Engineer: The target is an HPt domain-containing protein from Aliidiomarina, possibly just one domain of it: MQGKDAQLDTELLQQYVEILGKEGIAASFITFESMCPQYLQELHGLMGLENETAIRQCAHKMKGSCRSLGFIRLGQSMEVIEKEQWTMAQLEARVSAWGPMMHEDIAAAKAWLANQT

The starting binder is a nanobody: QVQLQESGGGLVQAGDSLRLSCAASGRGFKLQFMGWFRQAPGKEREFVAGIRLSDGSIHYADFVKGRFTISRDNVKNTVYLQMNSLKPEDTAVYYCAALVQNIGDLFFLLGLYWGQGTQVTVSS

Predicted starting complex, target first:
């Protein structure tokens, strides 16, 4: 049973492996990884402007991107920004924690994929 | 946004043939895969055949064993499933599936889309 705090949606990823093969999904992880700096740059810019509506919209899009590749807790962290009440300090702390977590979870996804036959 | 339209199902006798078609429509996307899954009553949905559009490779489930052939029309974003030598165990709802990557958006988005399904019934 996949909870909201799970790292990866392995059921979704297994379906992708069946459809695209391991190499196809590996390419998607690489593409996602290459785009994450742009996501963070946009989010930091909006935080500097303190534009709460735009921050929530950016988090909504990041959530969708994460979940589309099975990154459950990365998406859940963005859902908090999208839907919950927070201070700018709380927002900054969450965004600062997201980067290291993203690297960890992409590494976990690649390791998971390497073990698929 | 992608929409899938299947057609070609029906009721046939064992040994008969059917041809299914599925057309993908919409804008702002790149197709990564088009193919077919099926679901018989009381069973889980299972892969039948598909085309990986990045390299054109074709893949079939083991139970197909040369009886089904998948093909595509790149201009129309349409795939076809020619089903020959049909057996009662092929009775199922057949679903078109497409794996789609969003184009022209800042944010990567991958999505698996399903048609509404077309019933294939093979009487013994």
């Amino acid at each position: 049973m996949q909870g909201k705090d799970a790292q990866l949606d392995t059921e979704l990823l297994q379906q992708y492996v069946e459809i695209l093969g391991k190499e196809g999904i590996a390419a998607s992880f690489i593409t996602f990884e290459s785009m994450c700096p742009q996501y963070l740059q946009e989010l930091h810019g909006l935080m500097g402007l303190e534009n709460e509506t735009a921050i929530r919209q950016c988090a909504h899009k990041m959530k969708g991107s994460c979940r589309s590749l099975g990154f459950i807790r990365l998406g859940q962290s963005m859902e908090v920004i999208e839907k919950e009440q927070w201070t700018m300090a709380q927002l900054e702390a969450r965004v600062s924690a997201w980067g290291p977590m993203m690297h960890e979870d992409i590494a976990a996804a690649k390791a998971w994929l390497a073990n698929q036959t | 946004q992608v929409q899938l339209q299947e057609s070609g199902g029906g009721l046939v006798q064992a040994g008969d043939s059917l041809r299914l078609s599925c057309a993908a429509s919409g804008r702002g996307f790149k197709l990564q895969f088009m193919g077919w899954f099926r679901q018989a009553p009381g069973k889980e949905r299972e892969f039948v055949a598909g085309i990986r559009l990045s390299d054109g490779s074709i893949h079939y489930a083991d139970f197909v064993k040369g009886r089904f052939t998948i093909s595509r029309d790149n201009v129309k974003n349409t795939v076809y499933l020619q089903m020959n030598s049909l057996k009662p165990e092929d009775t199922a709802v057949y679903y078109c599936a497409a794996l789609v990557q969003n184009i022209g958006d800042l944010f990567f988005l991958l999505g698996l889309y399903w048609g509404q399904g077309t019933q294939v019934t093979v009487s013994s």

Where do they meet?

Analyst: On a mostly helical surface. Numbering each chain sequentially, the binder's CDR3 places Phe107 against target Tyr39, Cys58, Lys61 and Met62, and Phe108 against target Ser28, Thr31, Met35 and Leu69. Binder Phe33, Phe37, Leu99 and Leu112 gather around target Ile19. These structures are predicted, and the binding outcomes are computed from them, not measured.

Engineer: Would the binder variant with p.Phe107Asn and p.Leu112Asn outcompete the starting design?

Analyst: No, it is predicted to lose badly. Phe107 gives up its ring beside target Tyr39 and Met62, and Leu112, which lies against target Gln15 and Ile19, turns polar. No reliable pose emerges, perhaps because asparagine covers nonpolar surfaces poorly.

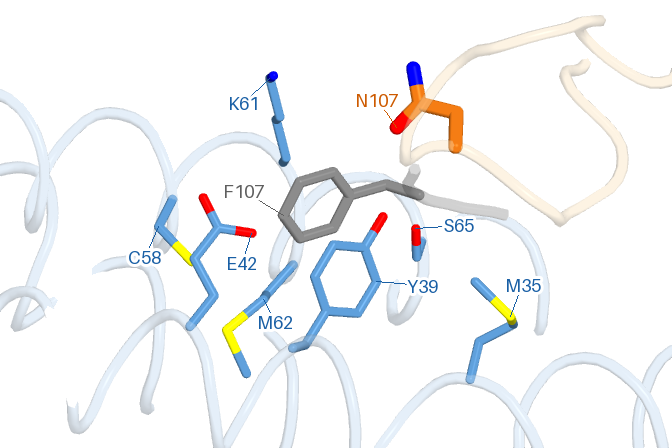
Binder p.Phe107Asn, old side chain gray and new orange, with target residues including Tyr39, Lys61 and Met62 in blue. Throughout, dashed lines are the polar contacts of just the one model drawn; the text counts only contacts that most of the models share.

Engineer: Would p.Phe108Leu, p.Leu110Tyr and p.Leu112Tyr in CDR3 make a stronger or weaker candidate?

Analyst: Far weaker, the prediction suggests. Originally, the backbone of Phe108 hydrogen-bonds to target Tyr39 and Ser65, and that of Leu110 to target Ser68. Shrinking one side chain while enlarging two may unseat this loop, though the variant cannot be placed with confidence.

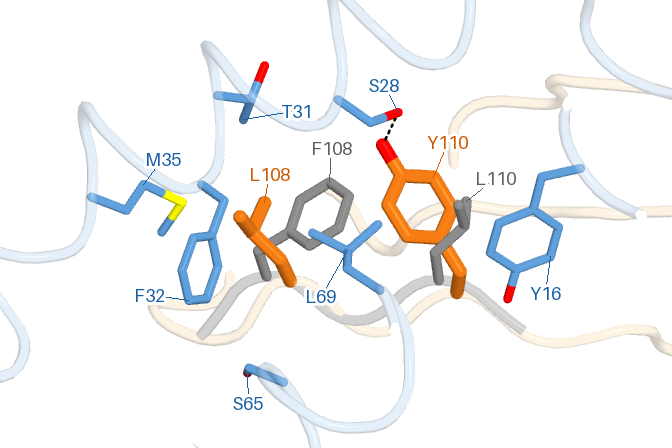
Binder p.Phe108Leu and p.Leu110Tyr with target Tyr16, Met35 and Leu69.

Engineer: If p.Arg52Tyr, p.Phe107Asn and p.Leu109Asn were the only differences, would binding remain the same?

Analyst: No, predicted binding falls sharply, leaving no dependable pose. Arg52 in CDR2 hydrogen-bonds to the backbone of target Ile19 and Leu20, which tyrosine may struggle to reproduce. Leu109 only grazes the target, but the Phe107 ring also goes, so the cause is unresolved.

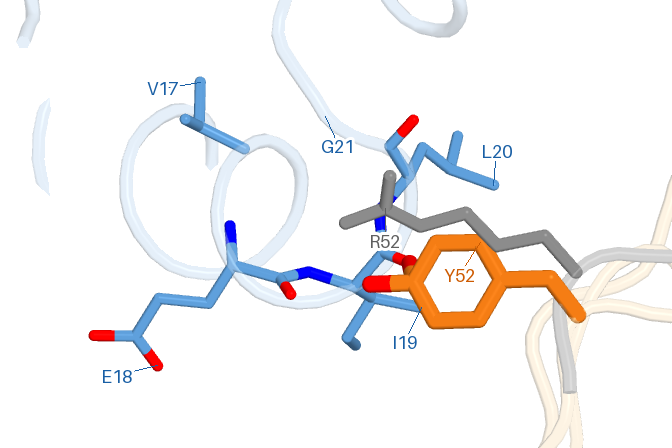
Binder p.Arg52Tyr with target Ile19, Leu20 and Gly21.

Engineer: Would p.Arg52Met, p.Leu109Gly and p.Leu112His outcompete the starting design?

Analyst: No, that variant is expected to lose heavily. Methionine lacks arginine's hydrogen-bond donors, glycine may loosen CDR3, and histidine brings polarity beside target Ile19. Any could contribute, and the new contacts are uncertain.

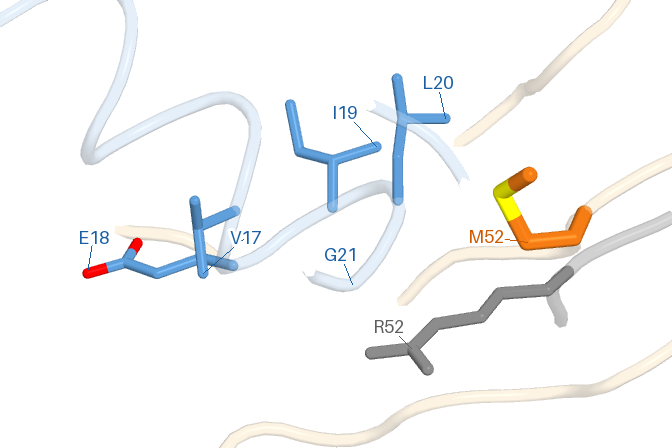
Binder p.Arg52Met with target Glu18, Ile19 and Leu20.

Engineer: Is a variant with p.Gln32Leu, p.Asp55Glu and p.Asn102Asp stronger or weaker?

Analyst: Stronger, by prediction, and it becomes the current lead. In CDR1, Gln32 only brushes target Leu20, whereas leucine settles against it, a plausible hydrophobic gain. Binder Ile103 and Leu109 also gain contact with target Met35 and Gly64, respectively. Positions 55 in CDR2 and 102 in CDR3 make no lasting contact before or after, but no change is tested alone.

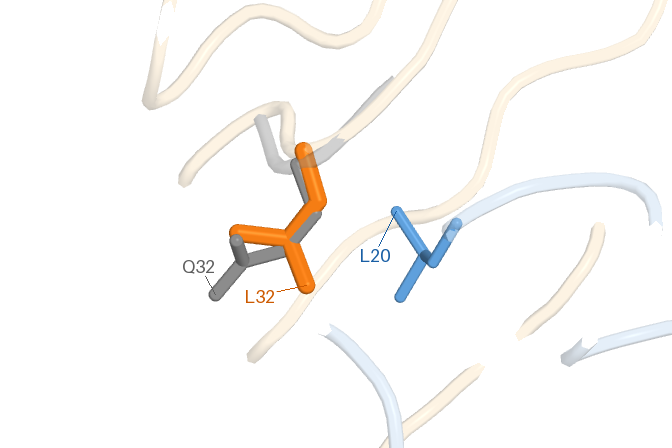
Binder p.Gln32Leu with target Leu20.

Engineer: With p.Asp105Pro and p.Leu106Tyr added to the current lead, would binding remain the same?

Analyst: Yes, predicted binding is about the same, so neither is kept. In CDR3, Tyr106 rests on target Gln38 and Glu42, which leucine only skims, while position 105 shifts its faint contact from target Lys61 to Met35 and Gln38. Binder Leu110 gains target Leu69, but Phe107 loses target Tyr39, Lys61 and Met62. Gains and losses may cancel.

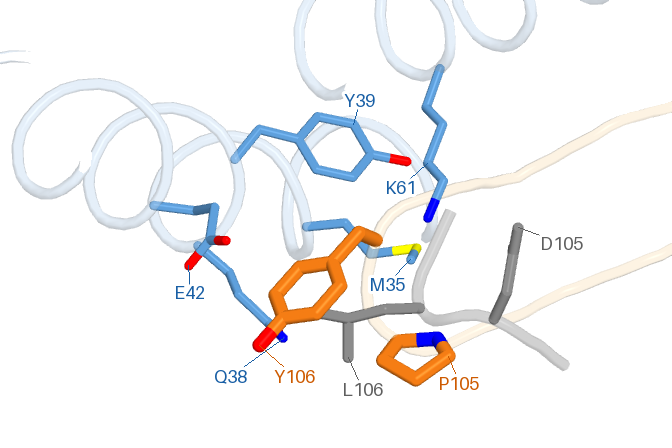
Binder p.Leu106Tyr and p.Asp105Pro with target Gln38, Glu42 and Lys61.

Engineer: Would p.Phe33Met, p.Leu99Trp and p.Leu110Thr outcompete the current lead?

Analyst: No, the modelled variant falls far behind and finds no convincing pose. Leu99 in CDR3 fits against target Tyr16, Ile19 and Leu20, where tryptophan may be too bulky. The other changes could thin the packing of Phe33 on target Ile19 and Leu110 on target Tyr16.

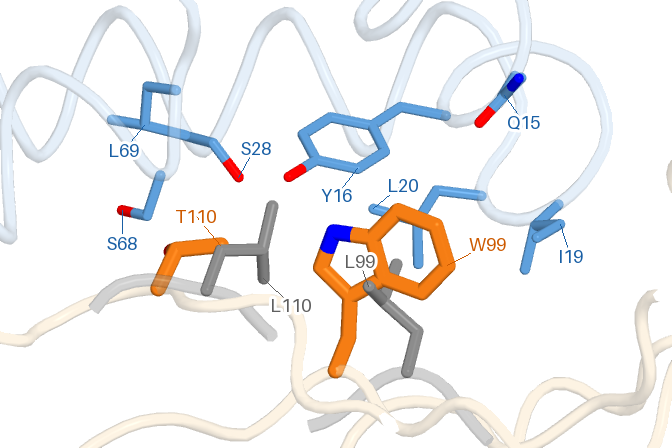
Binder p.Leu99Trp and p.Leu110Thr with target Tyr16, Ile19 and Ser68.

Engineer: Would p.Leu106Pro and p.Leu109Val make a stronger or weaker candidate?

Analyst: Stronger, it seems from the prediction, and both join the current lead. Val109 sits against target Ser65, where leucine meets Gly64, and Pro106 stays peripheral. Binder Leu110 gains target Leu69 and Leu112 gains target Tyr16, although binder Leu32 and Ile103 lose their packing. Proline and branched valine restrict the backbone, which may seat CDR3 better.

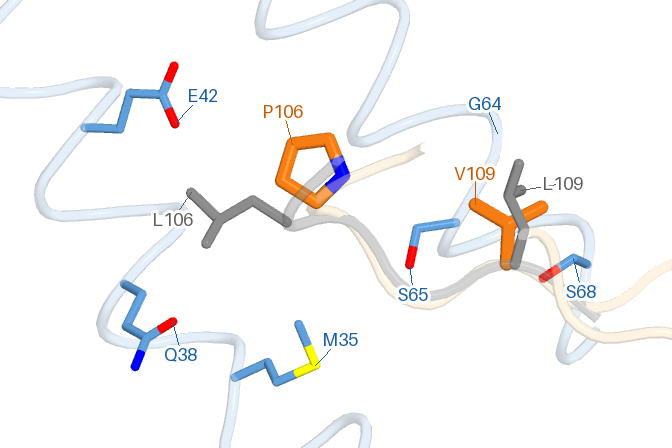
Binder p.Leu109Val and p.Leu106Pro with target Met35, Gly64 and Ser65.

Engineer: Would binding stay the same with p.Phe33Tyr, p.Leu110Phe and p.Leu112Ile?

Analyst: No, it is expected to drop steeply. Leu110 fits against target Tyr16 and Leu69, and Leu112 against target Gln15, Tyr16 and Ile19. A larger ring, shifted branching or an added hydroxyl at 33 might disturb a close fit, but there is no trustworthy pose to show which.

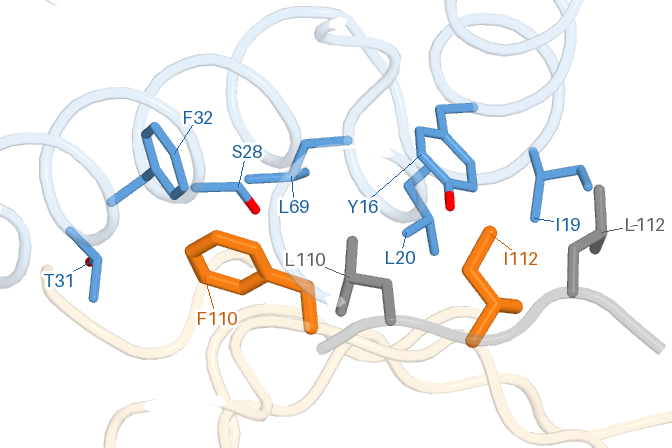
Binder p.Leu110Phe and p.Leu112Ile with target Tyr16, Ile19 and Leu69.

Engineer: Would p.Phe33Trp, p.Arg52Leu and p.Leu112Tyr beat the current lead to the target?

Analyst: No, they are predicted to lose by a wide margin, with the binder's placement unresolved. Larger aromatics at 33 and 112 may crowd target Ile19, while leucine cannot supply Arg52's hydrogen bonds to the target backbone.

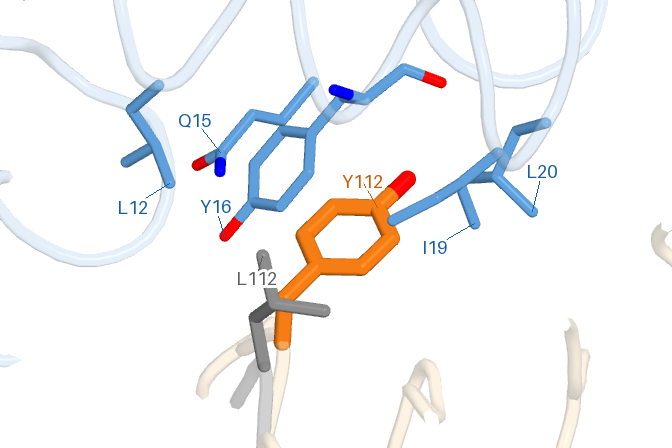
Binder p.Leu112Tyr, superimposed on the earlier design's pose, with target Gln15, Tyr16 and Ile19.

Engineer: Stronger or weaker with p.Phe33Leu, p.Arg52Phe and p.Phe108Ile?

Analyst: Much weaker, as modelled, and without a credible pose. The rings against target Ile19 and Met35 both go, along with arginine's donors. All the replacements are hydrophobic, which suggests that greasiness alone cannot replace shape and hydrogen bonding.

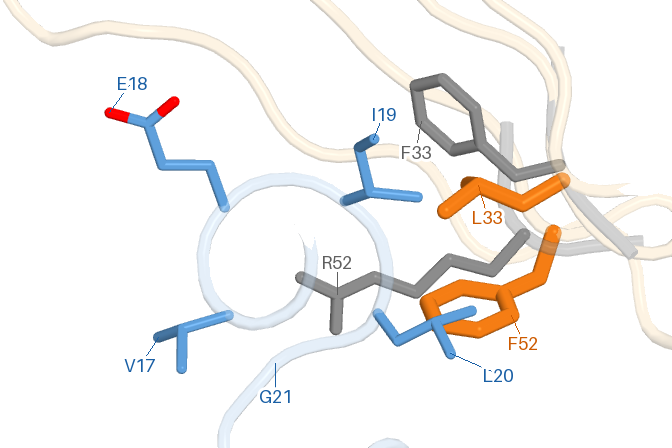
Binder p.Arg52Phe and p.Phe33Leu, superimposed on the earlier design's pose, with target Ile19 and Leu20.

Engineer: If only p.Phe107Trp and p.Val109Leu differed, would binding remain the same?

Analyst: No, computed binding decreases greatly. Trp107 keeps target Tyr39 and Met62 but loses Lys61, and Leu109 leaves target Ser65 to skim Ser68. The backbone hydrogen bonds to target Tyr39 and Ser68 disappear, as does the current lead's salt bridge from Asp105 to target Lys61. Earlier leads tolerate Leu109, so the bulkier ring is the likelier cause.

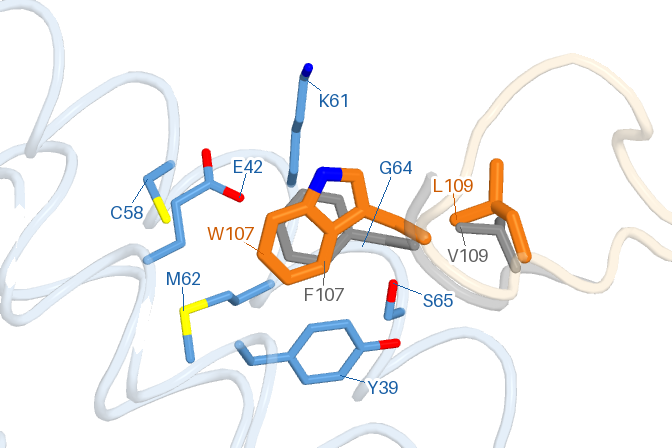
Binder p.Phe107Trp and p.Val109Leu with target Tyr39, Lys61 and Ser65.

Engineer: Would p.Asp105Gly, p.Phe107Leu and p.Val109Ala outcompete the current lead?

Analyst: No, that variant is predicted to lose. Leu107 retains target Tyr39 and Lys61 but misses Met62, Ala109 trades target Ser65 for a glancing contact with Ser68, and Gly105 forms no salt bridge. The smaller side chains at 107 and 109 plausibly underfill the site.

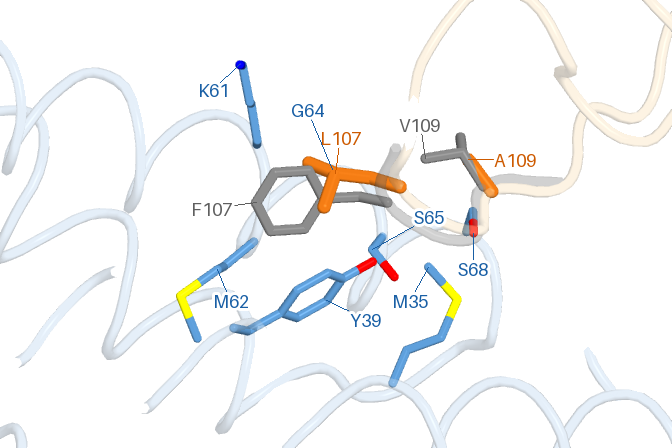
Binder p.Phe107Leu and p.Val109Ala with target Tyr39, Met62 and Ser65.

Engineer: Would p.Phe33Tyr, p.Phe108Tyr and p.Leu112Gln give a stronger or weaker candidate?

Analyst: Far weaker, by prediction. Each adds a polar group near nonpolar target residues: Ile19 for positions 33 and 112, Met35 and Leu69 for 108. Burying such groups without partners could be costly, though no firm pose supports that explanation.

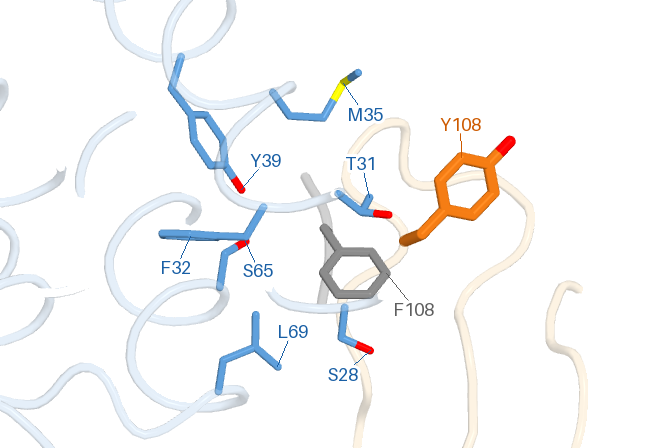
Binder p.Phe108Tyr with target Phe32, Met35 and Leu69.

Engineer: With p.Gly28Asp, p.Gly56Asp and p.Asp105Thr, would binding remain the same?

Analyst: No, it is predicted to increase, making this the current lead. Positions 28 in CDR1 and 56 in CDR2 have no persistent target contact either way, and Thr105 gives up the salt bridge to target Lys61 without replacing it. The contacts do not explain the gain, but the bridge appears dispensable.

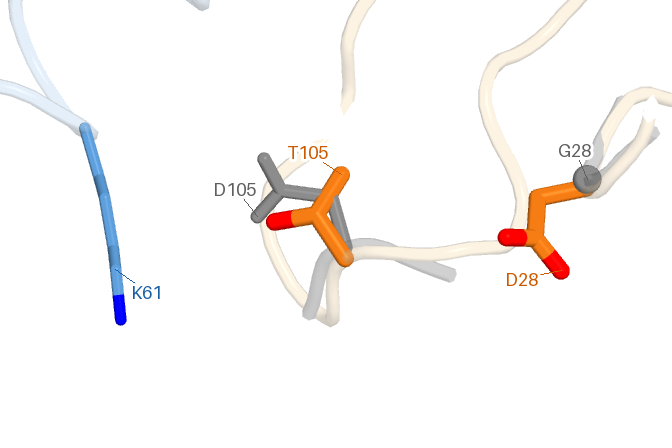
Binder p.Asp105Thr and p.Gly28Asp with target Lys61.

Engineer: Which design comes out best overall?

Analyst: That one, with a confident modelled interface and far better predicted binding than the start. It carries p.Gly28Asp, p.Gln32Leu, p.Asp55Glu, p.Gly56Asp, p.Asn102Asp, p.Asp105Thr, p.Leu106Pro and p.Leu109Val: QVQLQESGGGLVQAGDSLRLSCAASGRDFKLLFMGWFRQAPGKEREFVAGIRLSEDSIHYADFVKGRFTISRDNVKNTVYLQMNSLKPEDTAVYYCAALVQDIGTPFFVLGLYWGQGTQVTVSS

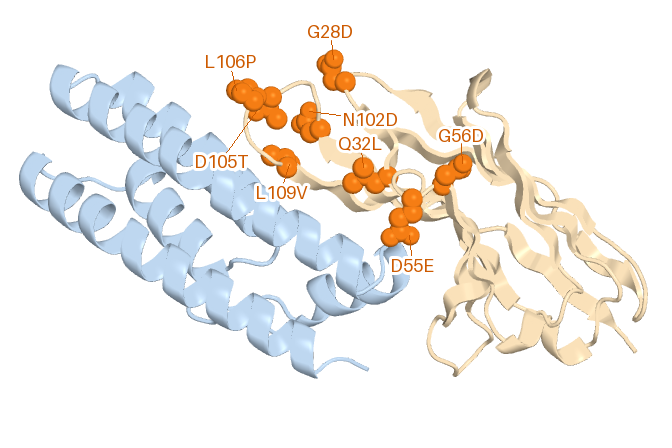
The final complex, target pale blue and binder pale orange, with side chains that differ from the start as orange spheres.

Engineer: What does this target want from a binder?

Analyst: The predictions favor closely fitted hydrophobic packing in two areas. Around target Tyr16, Ile19 and Leu20, that means binder phenylalanines at 33 and 37 and leucines at 99 and 112, with Arg52 bonding to the target backbone. Across target Met35, Tyr39, Met62 and Leu69, it means Phe107, Phe108 and Leu110, with the loop backbone bonding to target Tyr39, Ser65 and Ser68.

They disfavor variants that enlarge, shrink or add polarity to this core, although grouped changes leave each position's share uncertain. The predicted gains come at the rim and beyond, as with Pro106 and Val109 together, so the favored approach is to preserve the core and vary its surroundings.